The target is a clan AA aspartic protease from Bacteroidota, possibly a single domain of it: MRCMQRIHNSDKPQSSNKRKIMIIKIPIKNLDIEGDGCHLLVKAAFNSKHKGFLIIDTGASKSVFDMKQLENIIEIIPHEPETIKSSGISQGFLENKMGLLKKIKIGELTLTDYPVVLLDLSHINKLYEDFFNKPIWGLLGGDFLKQYQAKINYKNNSLILDIPKHPIKKNLRRKK

The starting nanobody, numbered sequentially along its chain, was: EVQLVESGGGLVQAGGSLRLSCVASGIDIDNKAMAWYRQPPGNERDWVATIYSTYTFYADSVKGRFTVSRDNAKNTLYLQMNSLEPEDTATYYCWDNQNRIWGQGTLVTVSS

Structure prediction before any mutation:
């Protein structure tokens, strides 16, 4: 918390810490299925050969990625085996895994080492298969949307994110 | 070759604390998914905790009592175990998720 606009970052050299928020806009593809629904999609890519879409889902608490499509790309990490969720009746939740997205690009945003829940999203991809010729890789949920202070701009069909500028990385012993 | 060596196990009374260490060699554990598992006598190995990047995850049975951490300078993974219960009695193993390598284990016995 700052007493003035720059109290705890008062030294102007520390303004390299411009802790400045970079605002990015990610185009939304607004897909109207069934006549009265807005399905908001953003492009995502692991690489030039693995491109797809994510659905913006403000009703989901966690971002979820499709286990079947991405099982060879995402590192599965040890986690508590899933049991019954609060939504109640879902046998697919016994197959829920935790995955690590090593790198994925969403517009100009690059996510690295991003944890996601993996689920079988075949039913979602089936809903889109007659309307959309690109894969649906997952859902961006509240965890993502809150982390980046997301705004959904229906006028311009854009997802607006606040991305913190990263401080200068030290190249000590850490390599990737 | 990758090697994981656990230490810090022993006999402790219920309510006590222990800190386990897992020293890694042949790999750099920075930014890798590392985990602790435990095997109670006569039972299967159960997942206990995972650490990767800035994230930690815990089995429900240990949440609030156990803390996983790492010291990258010492290339060492830790498990701080507090409020130990007899049901925590097990051999504890360190796991390198990427290379799929186990340590040799360290025995923890919690007596009442």
């Amino acid at each position: 918390m700052r007493c003035m606009q720059r109290i705890h970052n008062s030294d102007k050299p520390q303004s390299s810490n411009k802790r400045k928020i970079m605002i990015i806009k990610i185009p939304i593809k607004n897909l109207d299925i069934e006549g009265d629904g807005c399905h908001l999609l953003v492009k995502a890519a692991f690489n030039s050969k693995h491109k797809g879409f994510l659905i913006i889902d403000t009703g989901a608490s966690k971002s979820v990625f499709d286990m079947k499509q991405l099982e060879n790309i995402i590192e599965i990490i040890p986690h508590e085996p899933e049991t019954i969720k609060s939504s109640g009746i879902s046998q697919g939740f016994l197959e829920n895994k935790m995955g690590l997205l090593k790198k994925i690009k969403i517009g100009e945003l690059t996510l690295t080492d991003y944890p996601v829940v993996l689920l079988d999203l075949s039913h979602i991809n089936k809903l889109y298969e007659d309307f959309f010729n690109k894969p649906i890789w997952g859902l961006l949920g509240g965890d993502f949307l809150k982390q980046y202070q997301a705004k959904i701009n229906y006028k311009n069909n854009s997802l607006i994110l606040d991305i913190p500028k990263h401080p200068i990385k030290k190249n000590l012993r850490r390599k990737k | 070759e990758v090697q994981l060596v656990e230490s810090g196990g022993g006999l402790v009374q219920a309510g006590g604390s222990l800190r386990l260490s897992c020293v890694a060699s042949g790999i750099d554990i920075d930014n890798k998914a590392m985990a602790w598992y435990r095997q109670p006598p006569g039972n299967e190995r159960d997942w206990v905790a995972t650490i990767y990047s800035t994230y930690t995850f815990y089995a429900d049975s240990v949440k609030g009592r156990f803390t996983v951490s790492r010291d990258n300078a010492k290339n060492t993974l830790y498990l701080q175990m507090n409020s130990l219960e007899p049901e925590d009695t097990a051999t504890y193993y360190c796991w390198d998720n990427q290379n799929r390598i186990w340590g040799q284990g360290t025995l923890v016995t919690v007596s009442s």

All structures and binding outcomes here were computed rather than measured.

## Positions 30 and 50

Asp30Tyr + Thr50Val was predicted to weaken binding sharply, leaving no reliable binding pose. The binder's Asp30, in CDR1, had no stable contact to lose. Its Thr50, in CDR2, lay against Pro78 in a target loop and hydrogen-bonded to that residue's backbone. Valine has threonine's shape without its hydroxyl, so losing that bond was a plausible cause, though the mutations were not tested separately.

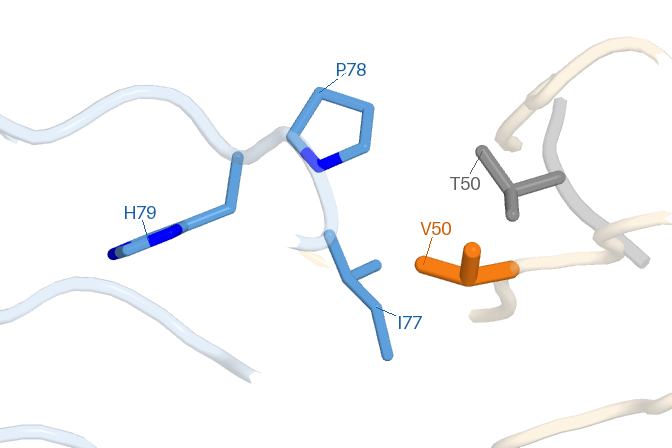
Thr50Val beside the target's Ile77, Pro78 and His79, with the old side chain gray, the new one orange and target residues blue. These views use one predicted model apiece and draw its polar contacts as dashes; the text follows the consensus of the predictions, so the two can differ.

## Positions 52 and 57

Tyr52Phe + Phe57Tyr, both in CDR2, gave a better predicted binder. Tyr52 had rested on the target's Leu100, while Phe52 also reached Ile77 and Pro115, a nonpolar patch that may have suited a ring without a hydroxyl. Tyr57 kept the old contact with the target's His79 and added Met98. Either mutation could have helped, and both entered the working design.

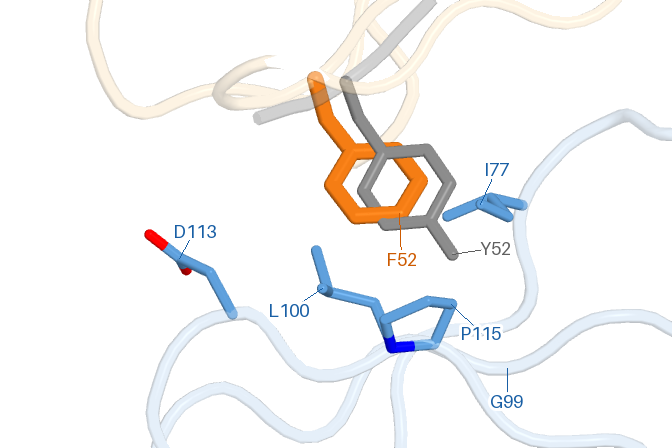
Tyr52Phe with the target's Ile77, Leu100, Asp113 and Pro115.

## Positions 35, 52 and 53

With Ala35Val + Phe52Tyr + Ser53Glu, predicted binding fell steeply and no convincing complex emerged. Tyrosine at 52 had already been compatible with a pose, making the other mutations likelier suspects. Valine added bulk in CDR1, where Ala35 met the target's Pro78. Glutamate replaced a CDR2 serine touching the target's Asp113, where like charges could repel.

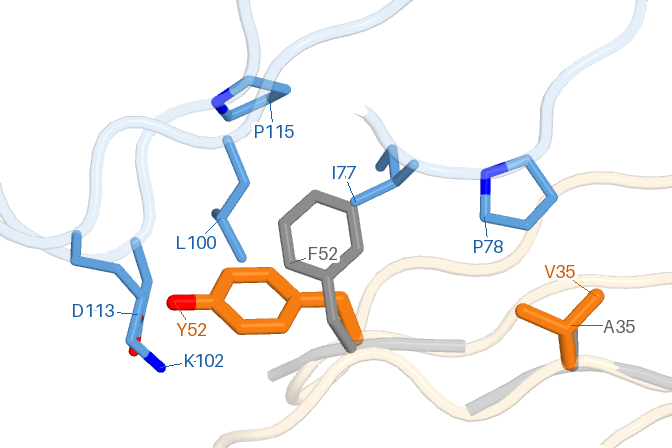
Phe52Tyr and Ala35Val, overlaid on the earlier pose, near the target's Ile77, Pro78, Leu100 and Pro115.

## Positions 97 and 98

Asn97Thr + Gln98Thr, in CDR3, made a far poorer predicted binder with no dependable pose. Asn97 had hydrogen-bonded to the target's Glu75 and the backbone of Ile76 while resting against Pro78, whereas Gln98 only grazed Glu75. Threonine is polar too, but its shorter, branched side chain probably could not reproduce the bonds of asparagine's amide.

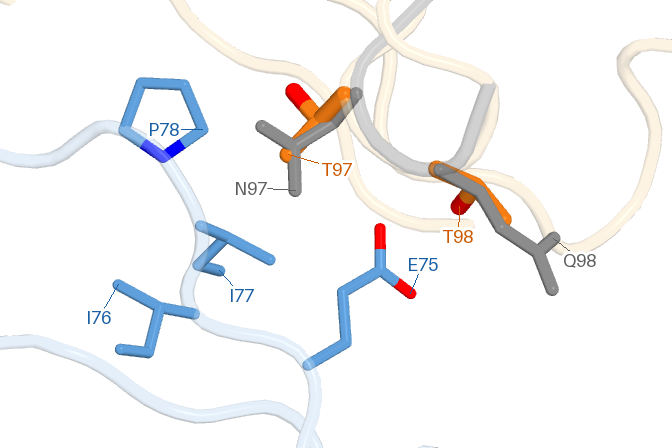
Asn97Thr and Gln98Thr, overlaid on the earlier pose, along target residues Glu75 to Pro78.

## Positions 53, 55 and 98

Ser53Gly + Tyr55His + Gln98Tyr was predicted to weaken binding greatly, and its placement became uncertain. In CDR2, glycine removed the side chain touching the target's Asp113, and histidine offered Pro115 a smaller, more polar ring. Tyrosine rings often stack well on proline, so that loss may have mattered. The bulky new residue at 98, near the target's Glu75, could also have contributed.

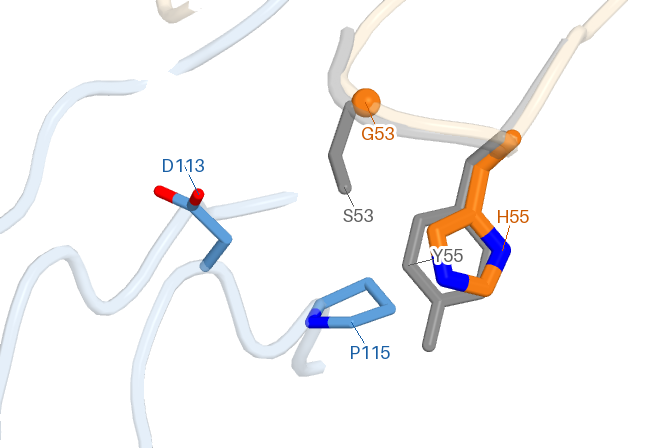
Tyr55His and Ser53Gly, overlaid on the earlier pose, beside the target's Asp113 and Pro115.

## Positions 52 and 58

A much poorer predicted binder came from Phe52Leu + Tyr58Phe, which had no trustworthy pose. Leucine kept position 52 nonpolar but changed the shape presented to the target's Ile77, Leu100 and Pro115. The binder's Tyr58, also in CDR2, had only brushed the target's Glu80 before losing its hydroxyl. These contacts did not explain so large a drop.

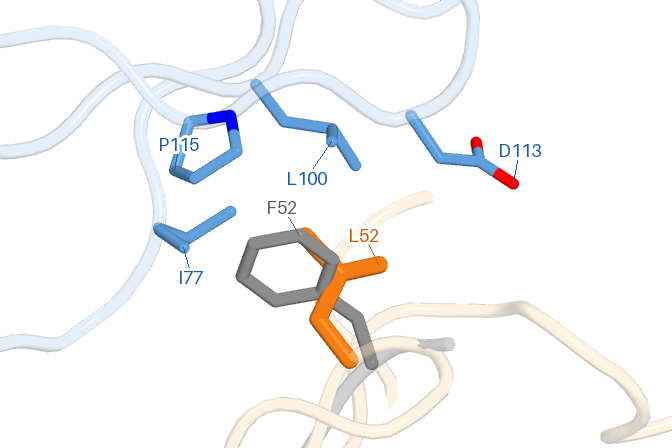
Phe52Leu, overlaid on the earlier pose, among the target's Ile77, Leu100, Asp113 and Pro115.

## Positions 35 and 98

Ala35Leu + Gln98Lys was predicted to weaken binding severely, with no settled complex. Lysine might have been expected to suit the target's acidic Glu75 nearby. Leucine, however, put a larger group where the binder's alanine met the target's Pro78, as valine had earlier. Crowding there may have outweighed any attraction.

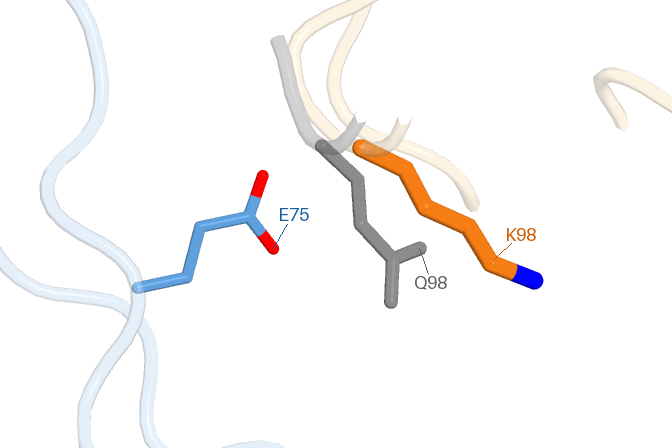
Gln98Lys, overlaid on the earlier pose, near the target's Glu75.

## Positions 33 and 55

Predicted binding was also much weaker for Ala33Lys + Tyr55Met, which could not be reliably placed. Ala33, in CDR1, had made glancing contact with the target's Glu75 and Ile77. Lysine could complement the glutamate but may have been too polar beside the isoleucine. Methionine meanwhile removed the flat ring that had lain on the target's Pro115.

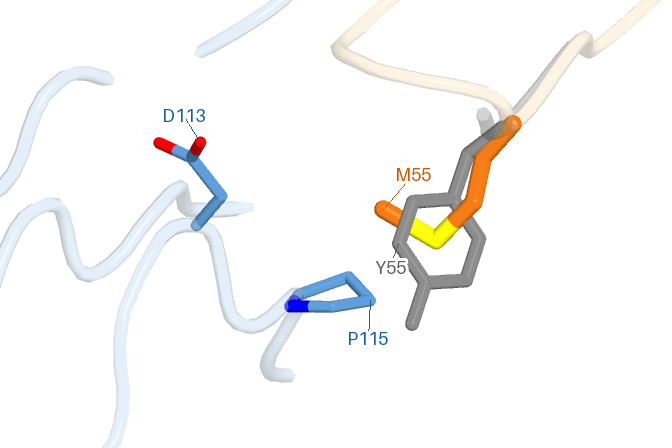
Tyr55Met, overlaid on the earlier pose, beside the target's Asp113 and Pro115.

## Positions 33, 97 and 98

Ala33Lys + Asn97Leu + Gln98Lys produced a far poorer predicted binder, again without a credible pose. Leucine resembles asparagine in size, but its side chain cannot hydrogen-bond to the target's Glu75 or Ile76 backbone. The lysines near Glu75 did not rescue the variant, suggesting that opposite charge alone was insufficient.

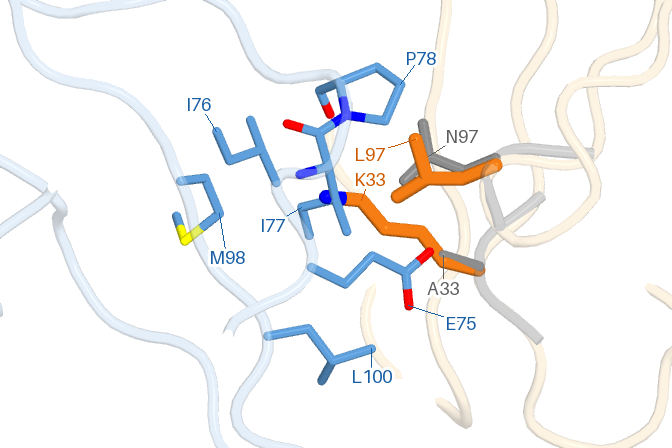
Asn97Leu and Ala33Lys, overlaid on the earlier pose, near target residues Glu75 to Pro78, Met98 and Leu100.

## Positions 33, 54 and 98

Ala33Ile + Thr54Gln + Gln98Arg was predicted to strengthen binding. Where alanine had scarcely reached the target, Ile33 nestled against Glu75, Ile77 and Leu100, apparently filling a largely nonpolar space. Arg98 lay against the target's Glu75 and hydrogen-bonded to it through a backbone interaction, with no salt bridge seen. Position 54, in CDR2, had no lasting contact before or after.

Elsewhere, the binder's Tyr57 gained the target's Ile77, while framework Tyr37 lost Pro78. The contacts pointed to positions 33 and 98 without separating their effects, and all three mutations joined the working design.

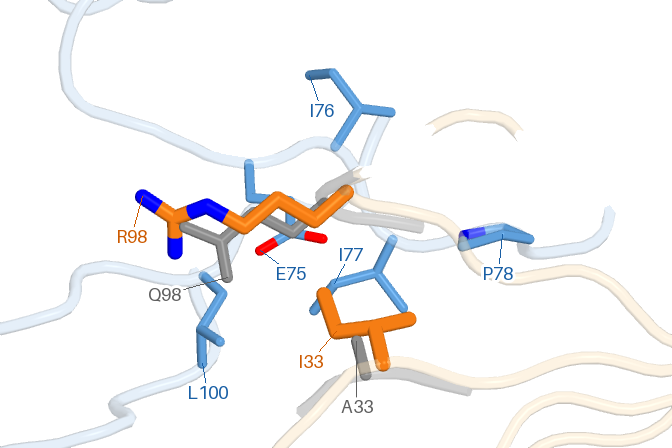
Ala33Ile and Gln98Arg with target residues Glu75 to Pro78 and Leu100.

## Positions 97 and 98 revisited

Asn97Ile + Arg98Tyr was predicted to weaken binding drastically and left the pose unresolved. Isoleucine could offer nonpolar surface to the target's Pro78, but no side-chain hydrogen bonds to Glu75 or Ile76. Tyrosine displaced the arginine that had just settled against Glu75. Together they probably loosened CDR3's hold on the loop.

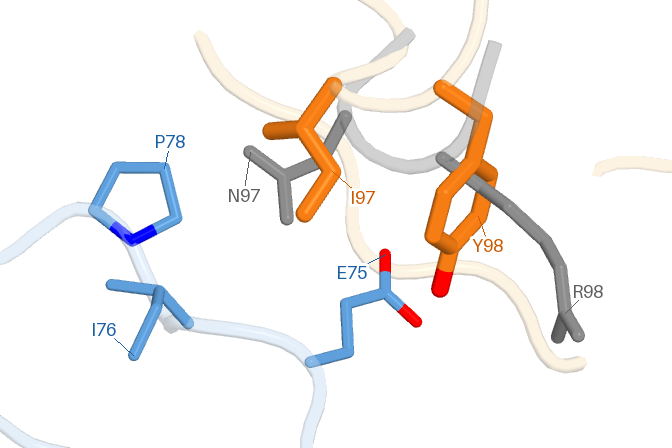
Asn97Ile and Arg98Tyr, overlaid on the earlier pose, beside the target's Glu75, Ile76 and Pro78.

## Positions 33 and 59

Ile33Gln + Ala59Thr yielded a much poorer predicted binder that lacked a well-defined pose. Glutamine brought a polar amide to the spot where isoleucine had met the target's Glu75, Ile77 and Leu100, a likely mismatch with the nonpolar pair. The binder's Ala59, in CDR2, had only skimmed the target's Glu80, though enlarging it could also have cost something.

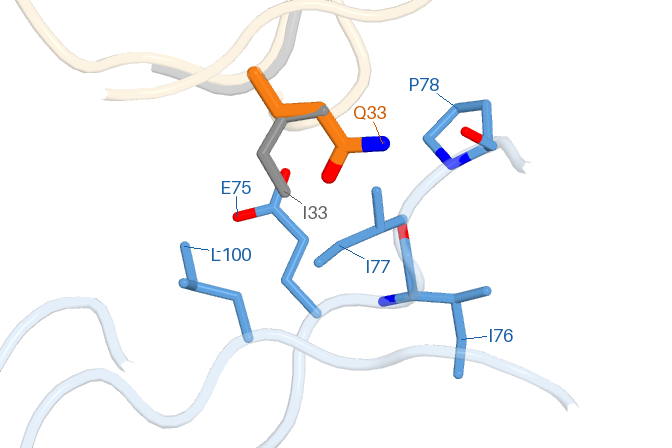
Ile33Gln, overlaid on the earlier pose, near target residues Glu75 to Pro78 and Leu100.

## Positions 58 and 97

Tyr58Asn + Asn97His was predicted to weaken binding. The complex still formed, with His97 keeping the hydrogen bond to the target's Ile76 backbone and the contact with Pro78, but not the bond to Glu75. The binder's Arg98 also lost its hydrogen bond to Glu75, Ile33 lost Leu100, and Asn58 gave up the faint contact with Glu80. Histidine seemed to do only part of asparagine's job.

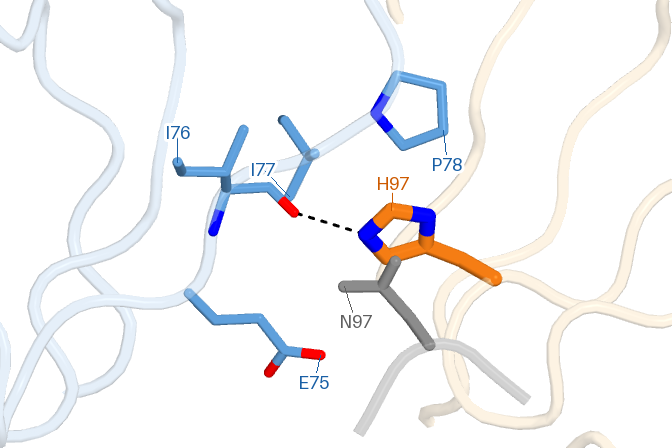
Asn97His along target residues Glu75 to Pro78.

## Positions 35 and 58

For Ala35Met + Tyr58Phe, predicted binding was far weaker and no clear pose remained. Even flexible methionine may have been too large against the target's Pro78, in keeping with the valine and leucine variants. But Tyr58Phe, near the target's Glu80, had also appeared in an earlier steep drop, so position 35 could not take all the blame.

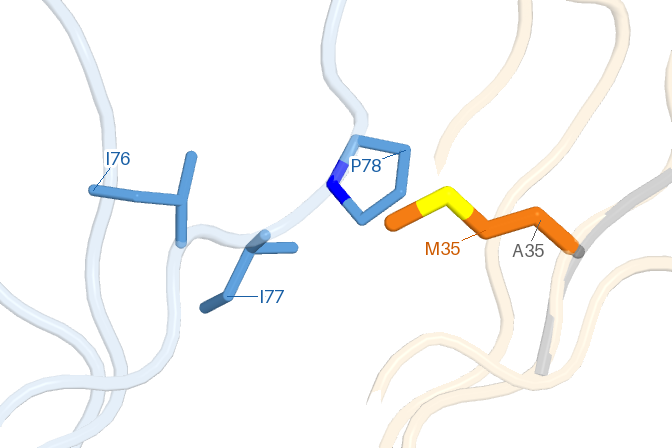
Ala35Met, overlaid on the earlier pose, beside the target's Ile76, Ile77 and Pro78.

## Positions 52 and 53

Phe52Ala + Ser53Lys was a better predicted binder. Ser53 had by then no stable contact, whereas Lys53 reached the target's Asp113 and formed a salt bridge. That fitted the earlier suspicion that glutamate was repelled there. Ala52 gave up phenylalanine's contacts with the target's Ile77, Leu100 and Pro115, so the ring was dispensable in this combination.

The binder's framework Trp47 also gained a hydrogen bond to the target's Pro78 backbone, while Ile33 lost Ile77. The new polar bonds may have outweighed the lost nonpolar contacts, and both mutations were kept in the working design.

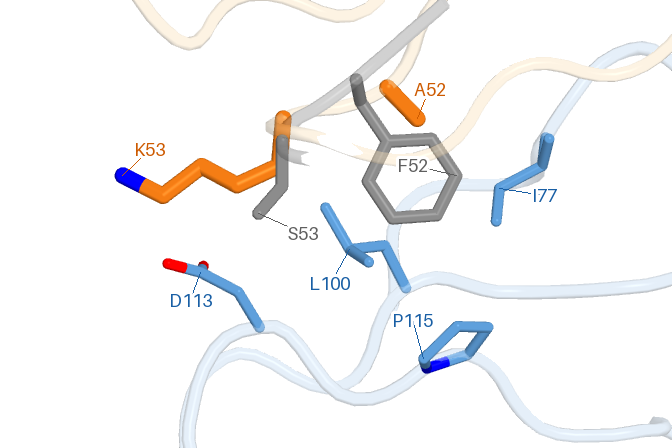
Phe52Ala and Ser53Lys with the target's Ile77, Leu100, Asp113 and Pro115.

## Positions 33 and 97

Ile33Phe + Asn97Tyr was predicted to weaken binding heavily, with no reliable placement. Phenylalanine remained nonpolar but may have overfilled the space isoleucine occupied by the target's Glu75 and Leu100. Tyrosine's hydroxyl probably lay too far out to replace asparagine's bonds to Glu75 and Ile76.

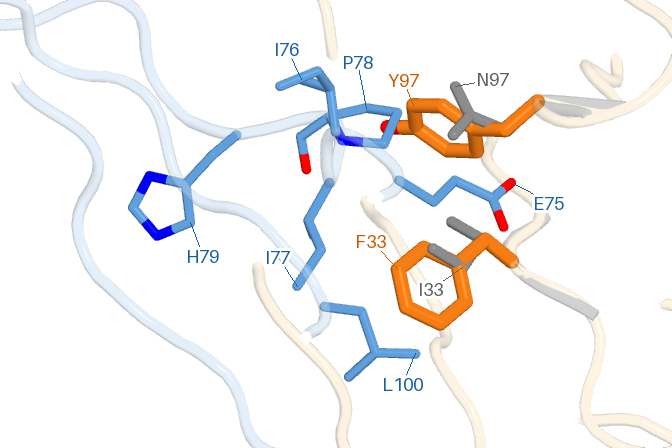
Ile33Phe and Asn97Tyr, overlaid on the earlier pose, near target residues Glu75 to His79 and Leu100.

## What the predictions favored

The best design carried Ala33Ile + Tyr52Ala + Ser53Lys + Thr54Gln + Phe57Tyr + Gln98Arg. It was a far better predicted binder than the start, with a moderately confident modelled interface.

Its sequence was: EVQLVESGGGLVQAGGSLRLSCVASGIDIDNKIMAWYRQPPGNERDWVATIAKQYTYYADSVKGRFTVSRDNAKNTLYLQMNSLEPEDTATYYCWDNRNRIWGQGTLVTVSS

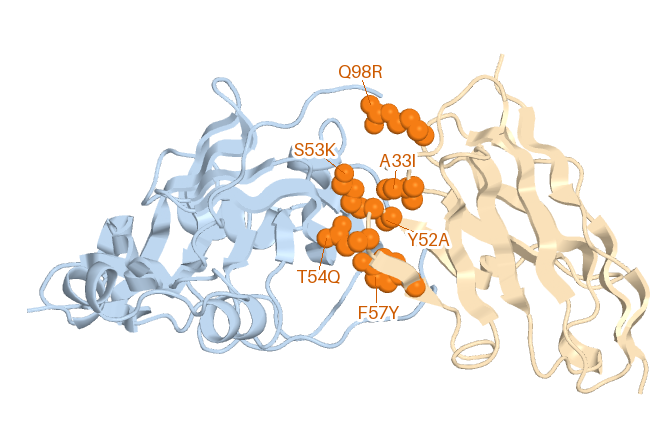
The final complex, with the target pale blue, the binder pale orange and side chains that differ from the start as orange spheres.

The predictions favored a close grip on the target's loop from Glu75 to Glu80. Around Pro78, the binder kept a small Ala35, with Trp47 and Thr50 hydrogen-bonding to the target backbone. Asn97 bonded to the target's Glu75 and Ile76, supported by Arg98 against Glu75. The binder's Asp60 made a backbone hydrogen bond with Glu80, despite their like charges.

Toward the target's strands, the preferred binder residues were a medium-sized nonpolar Ile33 against Leu100, a positive Lys53 opposite Asp113, an aromatic Tyr55 on Pro115, and Tyr57 linking Met98 to the loop's Ile77 and His79. Position 52 needed no ring once lysine sat beside it.

Because mutations always came in groups, the cautions remained inferences. The predictions argued against bulk at binder position 35, polar or oversized residues at 33, negative charge at 53, and replacing Tyr55 or Tyr58. Most consistently, they favored preserving hydrogen bonds to the target loop, as every variant that replaced Thr50 or Asn97 was a poorer predicted binder.